Designing a minibinder for a Xanthobacter peptidase M41 domain

A tryptophan in a loop near the end of the chain marks the site on this target, a peptidase M41 domain-containing protein from Xanthobacter. The site also includes a short strand and helices bearing both charged and hydrophobic side chains.

Target sequence: MIATPAHEIPLDIRRKAVAVHEAGHALVALLHKRDVTGAALHPPHGLSGETRFAGAGELVLDLNARADRHFIEDAIVILLAGQIAEAHYWKQLAPLYIPRIDSHRTDDAEIHALRSHFALGPEQQAMFMGYCTDKASRIVLHPNAQAAIAEIATTLVDTLSIGRAALDEILARHEVAEGRLKFARHPWERRV

Starting minibinder: MKLKIVDSSDYAYVALVKKDGDALKAASNNEELLEAMMRYIFIEDSEYIEFVTLAKSEEDAREELDDIFSFFGIDEYELYKIKKKDLKKIL

Predicted structure:
């Protein structure tokens, strides 16, 4: 299949893809109890966006502490959530539009920086990334999560920003909760 | 917020679980154990499965591994302290 040049994709479709990407980050971050303050699309066209978090400080994590390893792993899951949500959106439009595959460069760089701490070798890195990707996919592709992502994305496209209160209301409306989506940490992981 | 990762120990821990044990044989048909194993870096050979944890002490390593192993009925394993630099040479 040949990638559709960006200028041949309608602006509203491209803007929605960005909104879906940020909605994926926000939803998965909230489920991992991160202090999300909102999300936004950047003017004038909404062809880039961000998910916003509270705090300007630096969090120090020790690789040798189990809880800190889980925090880093969850950070990777949250970073993967954007591109997984966006890929699903594009898949539903296929073969009408086939976007370029390099749209996730910033998230990929952050994932690479974080995952390098866990790397023992290529095979073990692939297994670790497979686990993180599977977890992010199970959350993002859940029907309740997809419904919430769609509503968040529509709000972002319509108003260019969304705050924490509206995010919380949308997740509650679609029953997006750890127990309902069955992605809670397993009993043997000690963080409950 | 910015994350700063520190690595406070030169060591990791490796658990050896015999492949022909009754508990591991029963668990081999268990999707939940397979998912748990994907969280731990492991290396398989003809006699053992090796699980690696970056725990900071033997006590923490046993606590972390026992959470998984006891849940699946694995109650016997050998635990070794190893330098992180040597992990690629366990095989």
């Amino acid at each position: 299949m040949i990638a559709t040049p960006a200028h041949e994709i309608p602006l509203d479709i491209r803007r929605k893809a960005v909104a879906v990407h940020e909605a994926g980050h926000a939803l998965v971050a909230l489920l991992h109890k991160r202090d999300v303050t909102g999300a936004a699309l950047h003017p004038p066209h909404g062809l880039s966006g961000e998910t916003r978090f509270a705090g300007a400080g630096e969090l120090v994590l020790d690789l040798n502490a189990r809880a800190d390893r889980h925090f880093i792993e969850d950070a990777i899951v949250i970073l993967l959530a954007g591109q997984i949500a966006e890929a699903h959106y594009w898949k539903q439009l296929a073969p009408l539009y086939i976007p370029r595959i390099d749209s996730h460069r910033t998230d990929d760089a952050e994932i690479h920086a974080l995952r390098s701490h866990f790397a023992l070798g290529p095979e073990q890195q692939a297994m670790f990334m497979g686990y993180c990707t599977d977890k992010a996919s199970r959350i993002v592709l859940h029907p309740n999560a997809q419904a919430a992502i769609a509503e968040i994305a529509t709000t972002l496209v319509d108003t260019l920003s969304i705050g924490r209160a509206a995010l919380d209301e949308i997740l509650a409306r679609h029953e997006v909760a750890e127990g309902r989506l069955k992605f809670a940490r397993h009993p043997w992981e000690r963080r409950v | 917020m910015k994350l700063k990762i520190v690595d406070s120990s030169d060591y990791a821990y490796v658990a050896l679980v015999k492949k022909d044990g009754d508990a591991l044989k029963a668990a081999s048909n268990n999707e939940e154990l397979l998912e748990a194993m994907m969280r731990y870096i492991f290396i398989e050979d003809s006699e053992y499965i090796e699980f690696v944890t970056l725990a900071k002490s033997e006590e923490d390593a046993r606590e972390e591994l026992d959470d998984i192993f006891s849940f699946f009925g694995i109650d016997e394993y050998e635990l070794y302290k190893i330098k992180k630099k040597d992990l690629k040479k366990i095989l």

Every structure and every effect on binding here comes from computational prediction, not measurement. Each variant adds mutations to the incumbent, the best binder so far.

Is E35M/L54P deleterious to binding? No, it is predicted to be advantageous, and the variant becomes the incumbent. In binder helix 2, M35 trades glutamate's salt bridge to target R138 and hydrogen bond to H186 for packing against Y131. Loop residue 54 leaves target L63 for N64 and adds a backbone hydrogen bond to R69. Proline may steady that loop, but either mutation could be responsible.

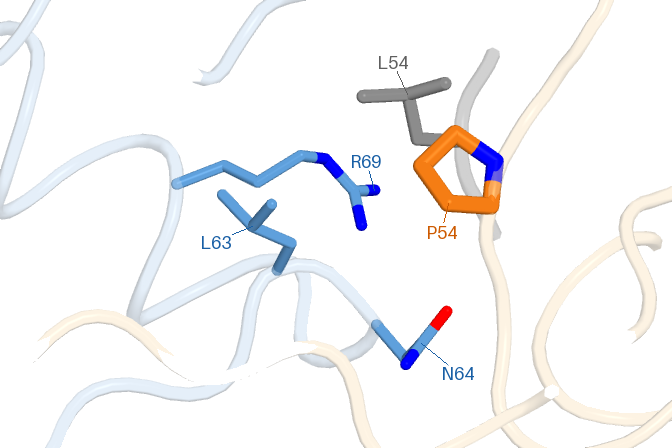
L54P beside target L63, N64 and R69, with the old side chain gray, the new one orange and target residues blue. Throughout, dashed lines are the polar contacts of just the one model drawn; the text counts only contacts that most of the models share.

How does K4H/M38W/D67Y bind compared with the incumbent? More weakly, by prediction. In binder strand 1, H4 adds a hydrogen bond to target E58. However, loop residue W38 abandons target M127, F128 and Y131 for F118, and Y67 in helix 3 exchanges salt bridges to target R66 and R191 for contacts with P187 and W188. These losses plausibly outweigh the gains.

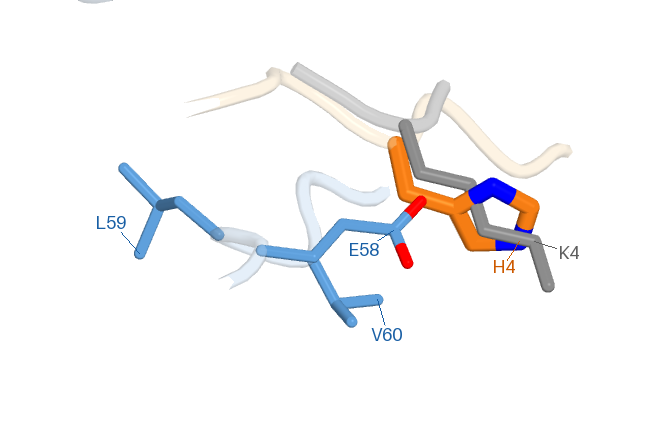
K4H with target E58, L59 and V60.

Is L34I bad news for binding? Neither good nor bad, as modelled, so the incumbent stays. Both isomers only graze target M127 from helix 2, leaving little to change.

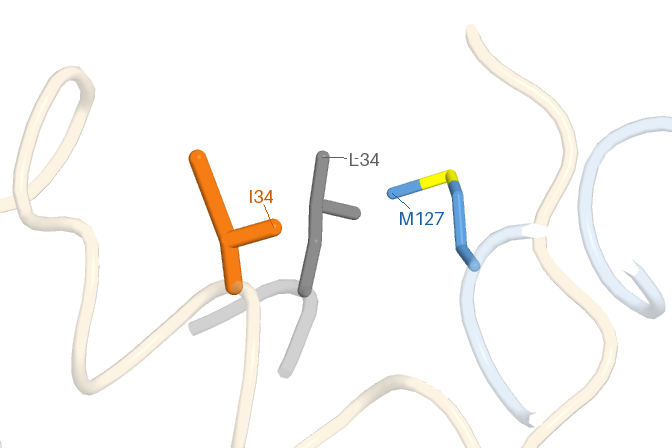
L34I with target M127.

Is binding impaired by M38I/F42D/P54L? Yes, predicted binding is impaired. Binder residue 38 loses its hydrophobic contacts, D42 in strand 3 lets go of target Q124, and L54 turns from target R69 to L63 and N64. The binder shifts, and its first strand loses backbone hydrogen bonds to target G57 and L63.

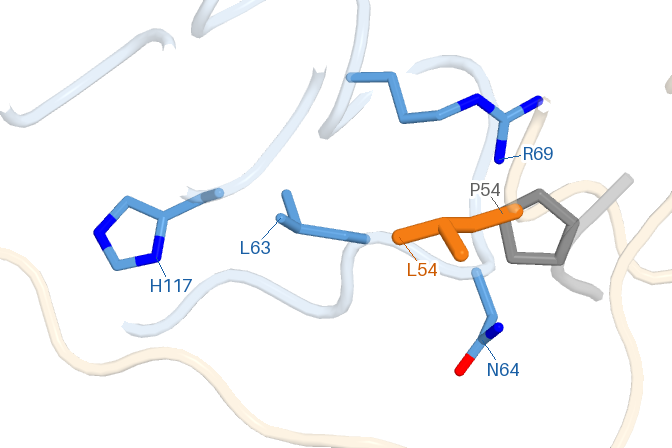
P54L with target L63, N64, R69 and H117.

Is P54A/K56G deleterious? Yes, it is computed to weaken binding. Binder A54 still rests against target R69 but lacks the backbone hydrogen bond, while G56 gives up a salt bridge to target D62 and most contact with N64. Both mutations should loosen this loop, which may explain why the binder moves.

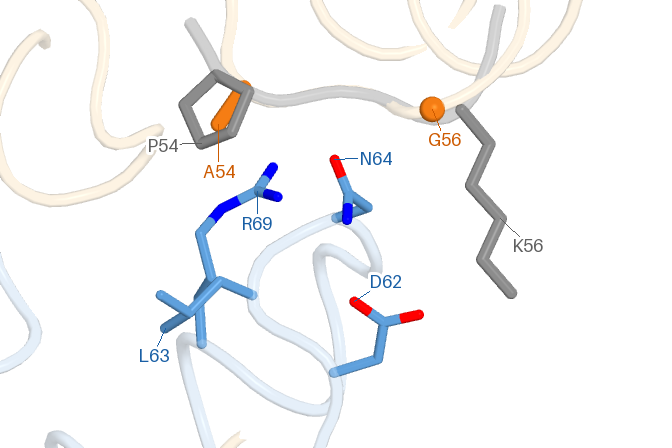
P54A/K56G with target D62, L63, N64 and R69.

How does S28E/M38S/I41Q compare with the incumbent? It is predicted to bind more tightly, and all three loop mutations carry forward. Position 28 has no lasting target contact either way, S38 retains only target M127, and Q41 brushes the region around target A119, where isoleucine packs. Binder K56 gains a backbone hydrogen bond to target N64, but the contacts do not clearly explain the improvement.

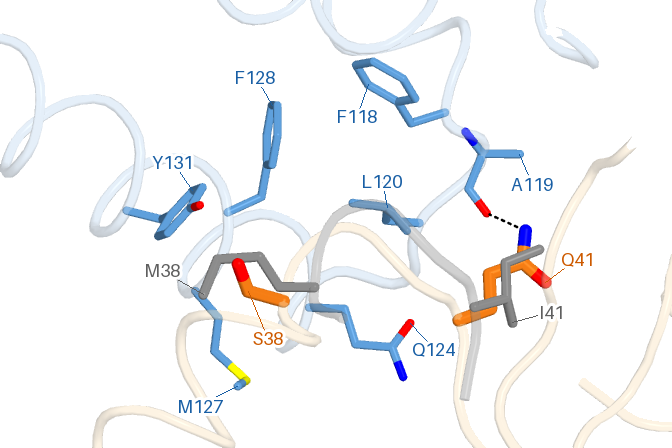
M38S/I41Q with target F118, A119, L120, Q124, M127, F128 and Y131.

Is M35I/A55V/F71I bad news? Yes, for predicted binding it is. Binder I35 reaches target M127 as well as Y131, loop residue V55 stays peripheral, and I71 in helix 3 keeps target P187 and W188. The cost may be indirect: binder R39 loses its bonds to target Y131 and E189, and binder K56 its backbone bond to target N64.

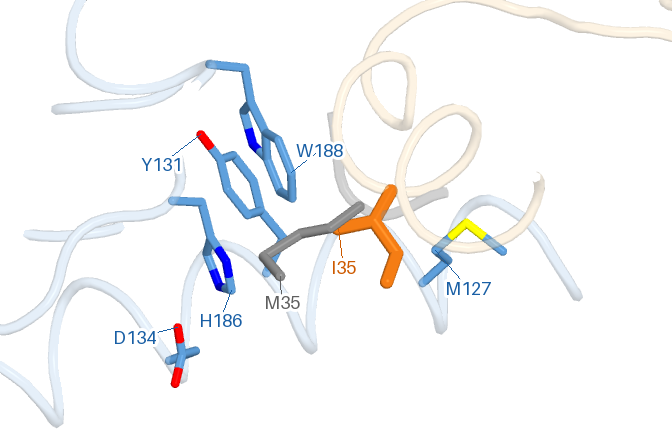
M35I with target M127, Y131, D134, H186 and W188.

Does Q41Y/P54H impair binding? Yes, in the prediction. Binder Y41 settles against target Q124, while H54 keeps the backbone bond to target R69 but packs against N64 instead. Losing proline's rigidity or its fit against the arginine may matter, though the tyrosine could also be at fault.

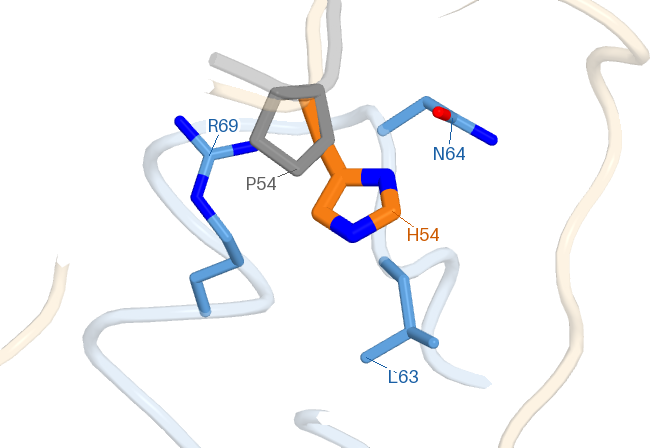
P54H with target L63, N64 and R69.

Is E32T/I68D deleterious? Yes, modelled binding suffers. In helix 3, D68 forms a salt bridge to target R66, which isoleucine only skims. Yet residues 32 and 36 of binder helix 2 both lose their packing against target W188, suggesting that the new charge pair does not repay lost cover of the indole ring.

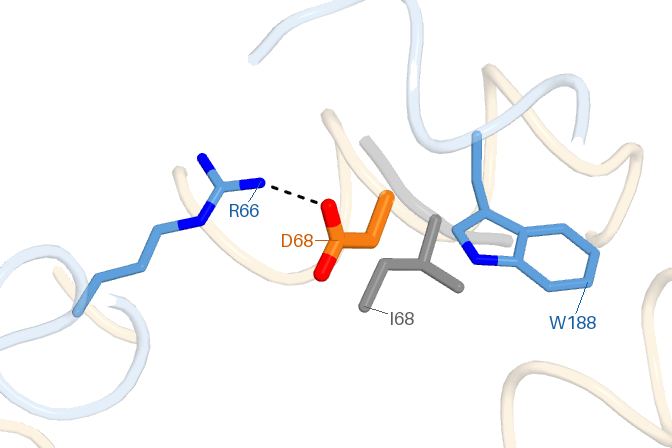
I68D with target R66 and W188.

How does K84Y bind relative to the incumbent? It is expected to bind more weakly. From helix 4, the lysine hydrogen-bonds to target N64, whereas tyrosine hardly reaches it. Binder K56 gains a salt bridge to target D62, apparently too little to replace that long, flexible donor.

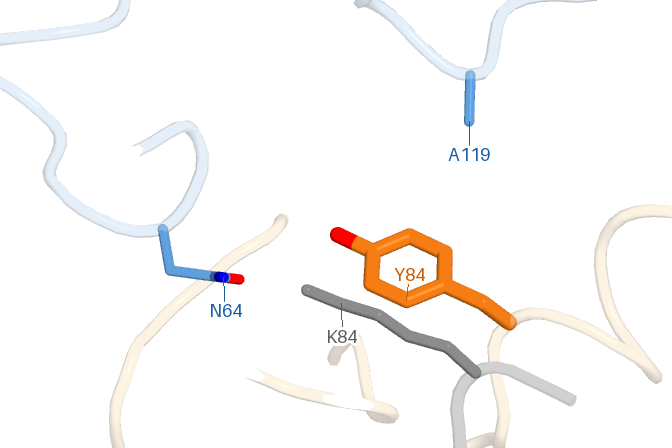
K84Y with target N64 and A119.

Is R39Q bad news for binding? No, the prediction is good news, and this variant becomes the incumbent. The loop arginine forms salt bridges to target E73 and E189 and contacts F128 and Y131. Glutamine instead hydrogen-bonds to target R69 and E73 and lies against R69, F118 and F128. A neutral amide both donates and accepts hydrogen bonds, which probably suits this patch of opposite charges.

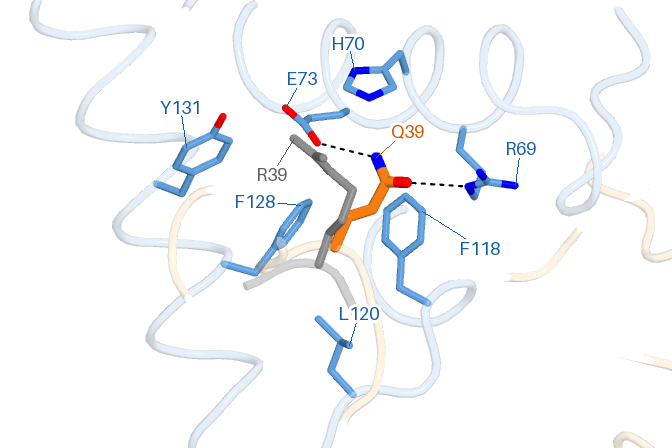
R39Q with target R69, H70, E73, F118, F128 and Y131.

Is binding impaired by L34M/M37F/F71Y? Yes, as computed. Binder M34 keeps target M127, and Y71 keeps target P187 and W188, but F37 in helix 2 loses a faint contact with target Q124. Binder M35 and S38 also slip off target M127, and Q39 stops packing against target R69, so disturbed neighbours may be the cause.

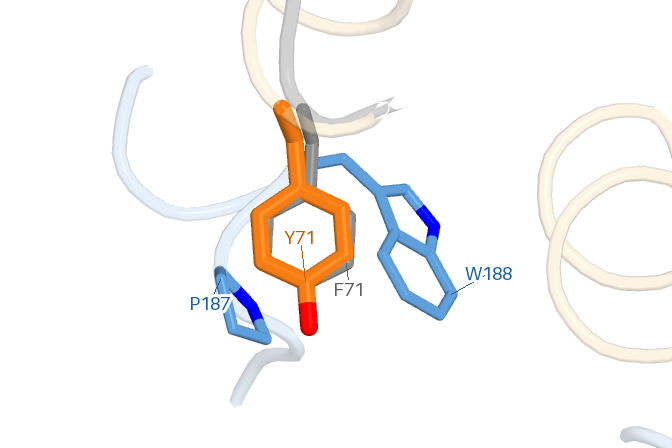
F71Y with target P187 and W188.

Is Y11F/K56R deleterious? No, it is predicted to be neutral, and the incumbent stands. Either ring at position 11, in strand 2, scarcely meets target N64. Binder R56 preserves packing against N64 and adds a salt bridge to target D62, without evident benefit.

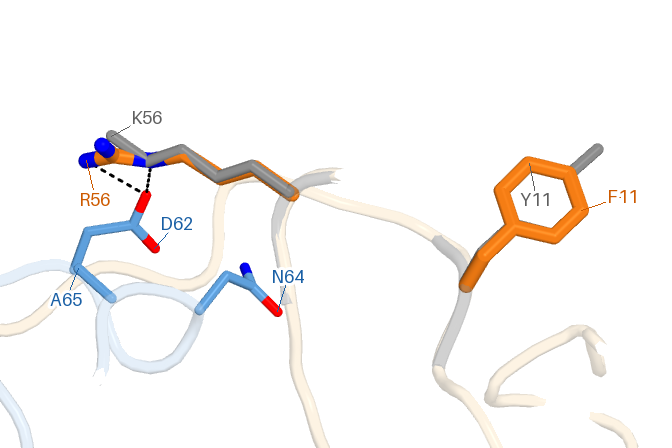
Y11F/K56R with target D62, N64 and A65.

How does E64I compare? Its predicted binding is far weaker. In helix 3, binder E64 lies against target R66 and forms a salt bridge to R69. Isoleucine touches R69 but cannot balance its charge. The binder shifts, and its helix 2 loses contacts with target M127, Y131 and W188, suggesting that the salt bridge anchors the wider interface.

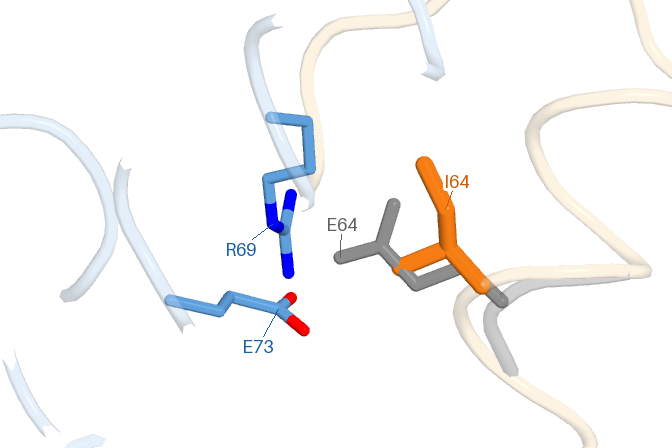
E64I with target R69 and E73, the old binder superimposed on the new pose.

Is E64K bad news? Yes, very bad news for modelled binding. The lysine pairs with target E73 in place of R69, the binder moves, and the same helix 2 contacts disappear. Apparently a salt bridge here needs to be with the arginine.

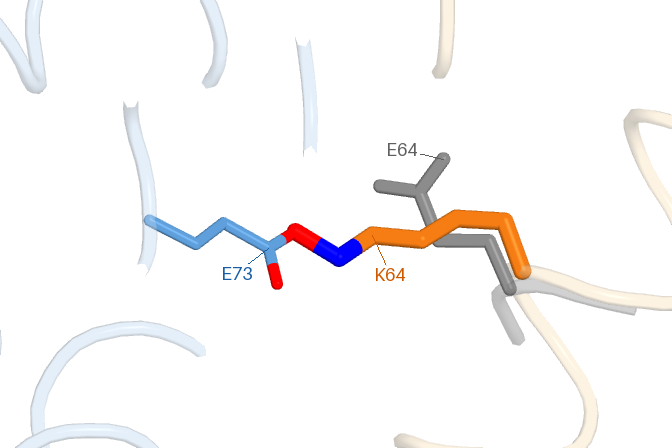
E64K with target E73, the old binder superimposed on the new pose.

Does V6K/Q39N/P54F impair binding? Yes, it is predicted to. In strand 1, K6 keeps valine's contacts. The shorter N39 holds target E73 and F128 but no longer reaches R69 or F118. Binder F54 retains its backbone bond to target R69 while moving its packing to L63 and N64. A looser hold on R69 is a plausible cause.

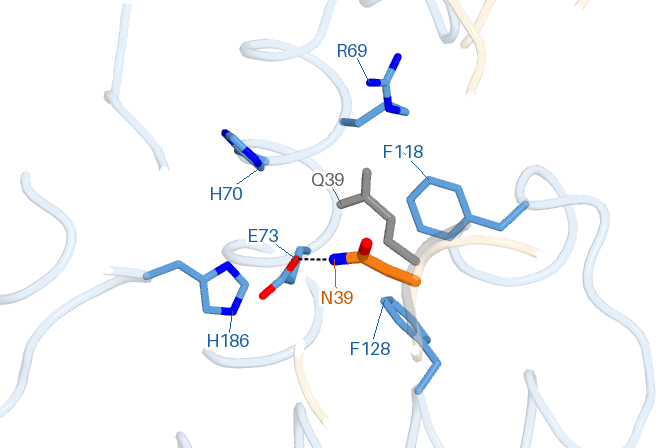
Q39N with target R69, H70, E73, F118, F128 and H186.

Is K2H/F42Y/A55R deleterious? Yes, computed binding weakens. In strand 1, H2 keeps the backbone pairing and adds contact with target E58, while Y42 adds a backbone bond to target Q124. But R55, lying against target R66, brings positive charge near R69. Repulsion may explain why R69 loses its bonds to binder P54 and E64.

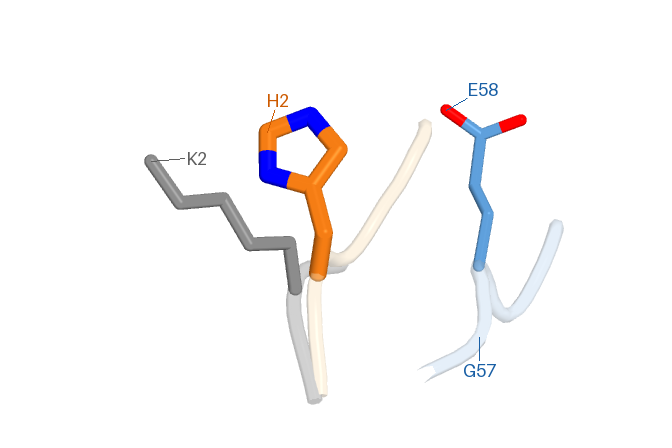
K2H with target G57 and E58.

How does I5S/P54D bind compared with the incumbent? Far more weakly, by prediction, and its placement is too uncertain to assign new contacts. In the incumbent, I5 of strand 1 nestles among target L61, L63, I72 and H117, a largely hydrophobic pocket that serine would probably fill poorly. Removing the proline beside target R69 may contribute too.

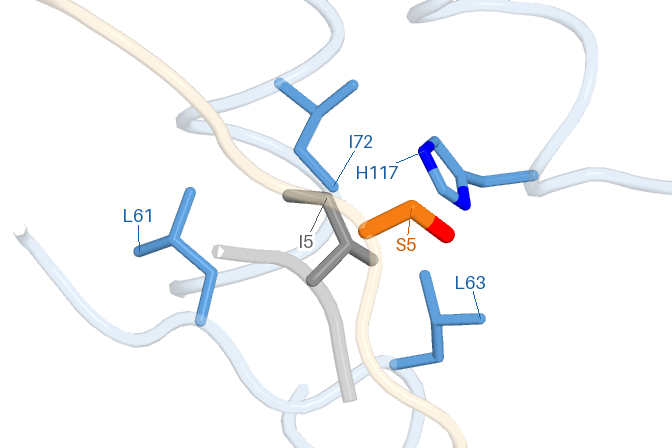
I5S with target L61, L63, I72 and H117, the variant superimposed on the earlier design's pose.

The best design overall carries S28E/E35M/M38S/R39Q/I41Q/L54P. It is predicted to bind far better than the starting minibinder, with a confidently modelled interface.

Final sequence: MKLKIVDSSDYAYVALVKKDGDALKAAENNEELLMAMSQYQFIEDSEYIEFVTPAKSEEDAREELDDIFSFFGIDEYELYKIKKKDLKKIL

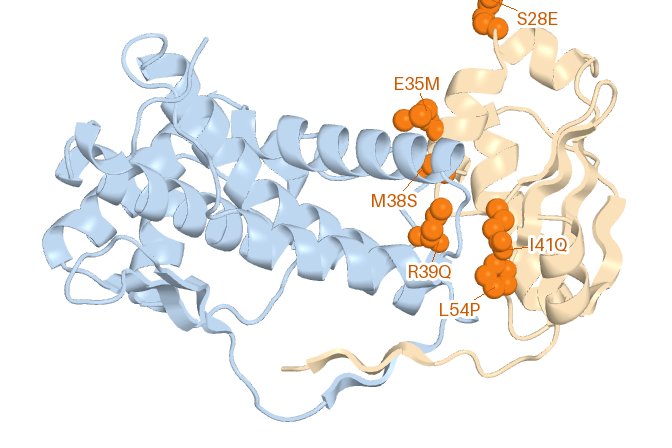
The final complex, with the target pale blue, the binder pale orange and side chains that differ from the start as orange spheres.

The predictions favor a binder organized around target R69: glutamate at binder position 64 to pair with its charge, glutamine at 39 to link it with target E73, and proline at 54 to lie against it. Single mutations support the first two, and also lysine at 84 as a donor to target N64. The evidence for proline comes only from combined mutations, as does that for binder E28, M35, S38 and Q41.

Around this center, the favored design pairs its first strand with target L59 to L63 and sets the hydrophobic L3 and I5 against nonpolar target residues. Binder L34 and M35 cover the patch formed by target M127 and Y131, binder A36, F71 and F72 cover target W188, and binder D67 meets target R66 and R191. The predictions argue against a hydrophobic or positive residue at binder position 64 and, more tentatively, against positive charge near target R69, a looser loop at binder positions 54 to 56, or a small polar residue at position 5.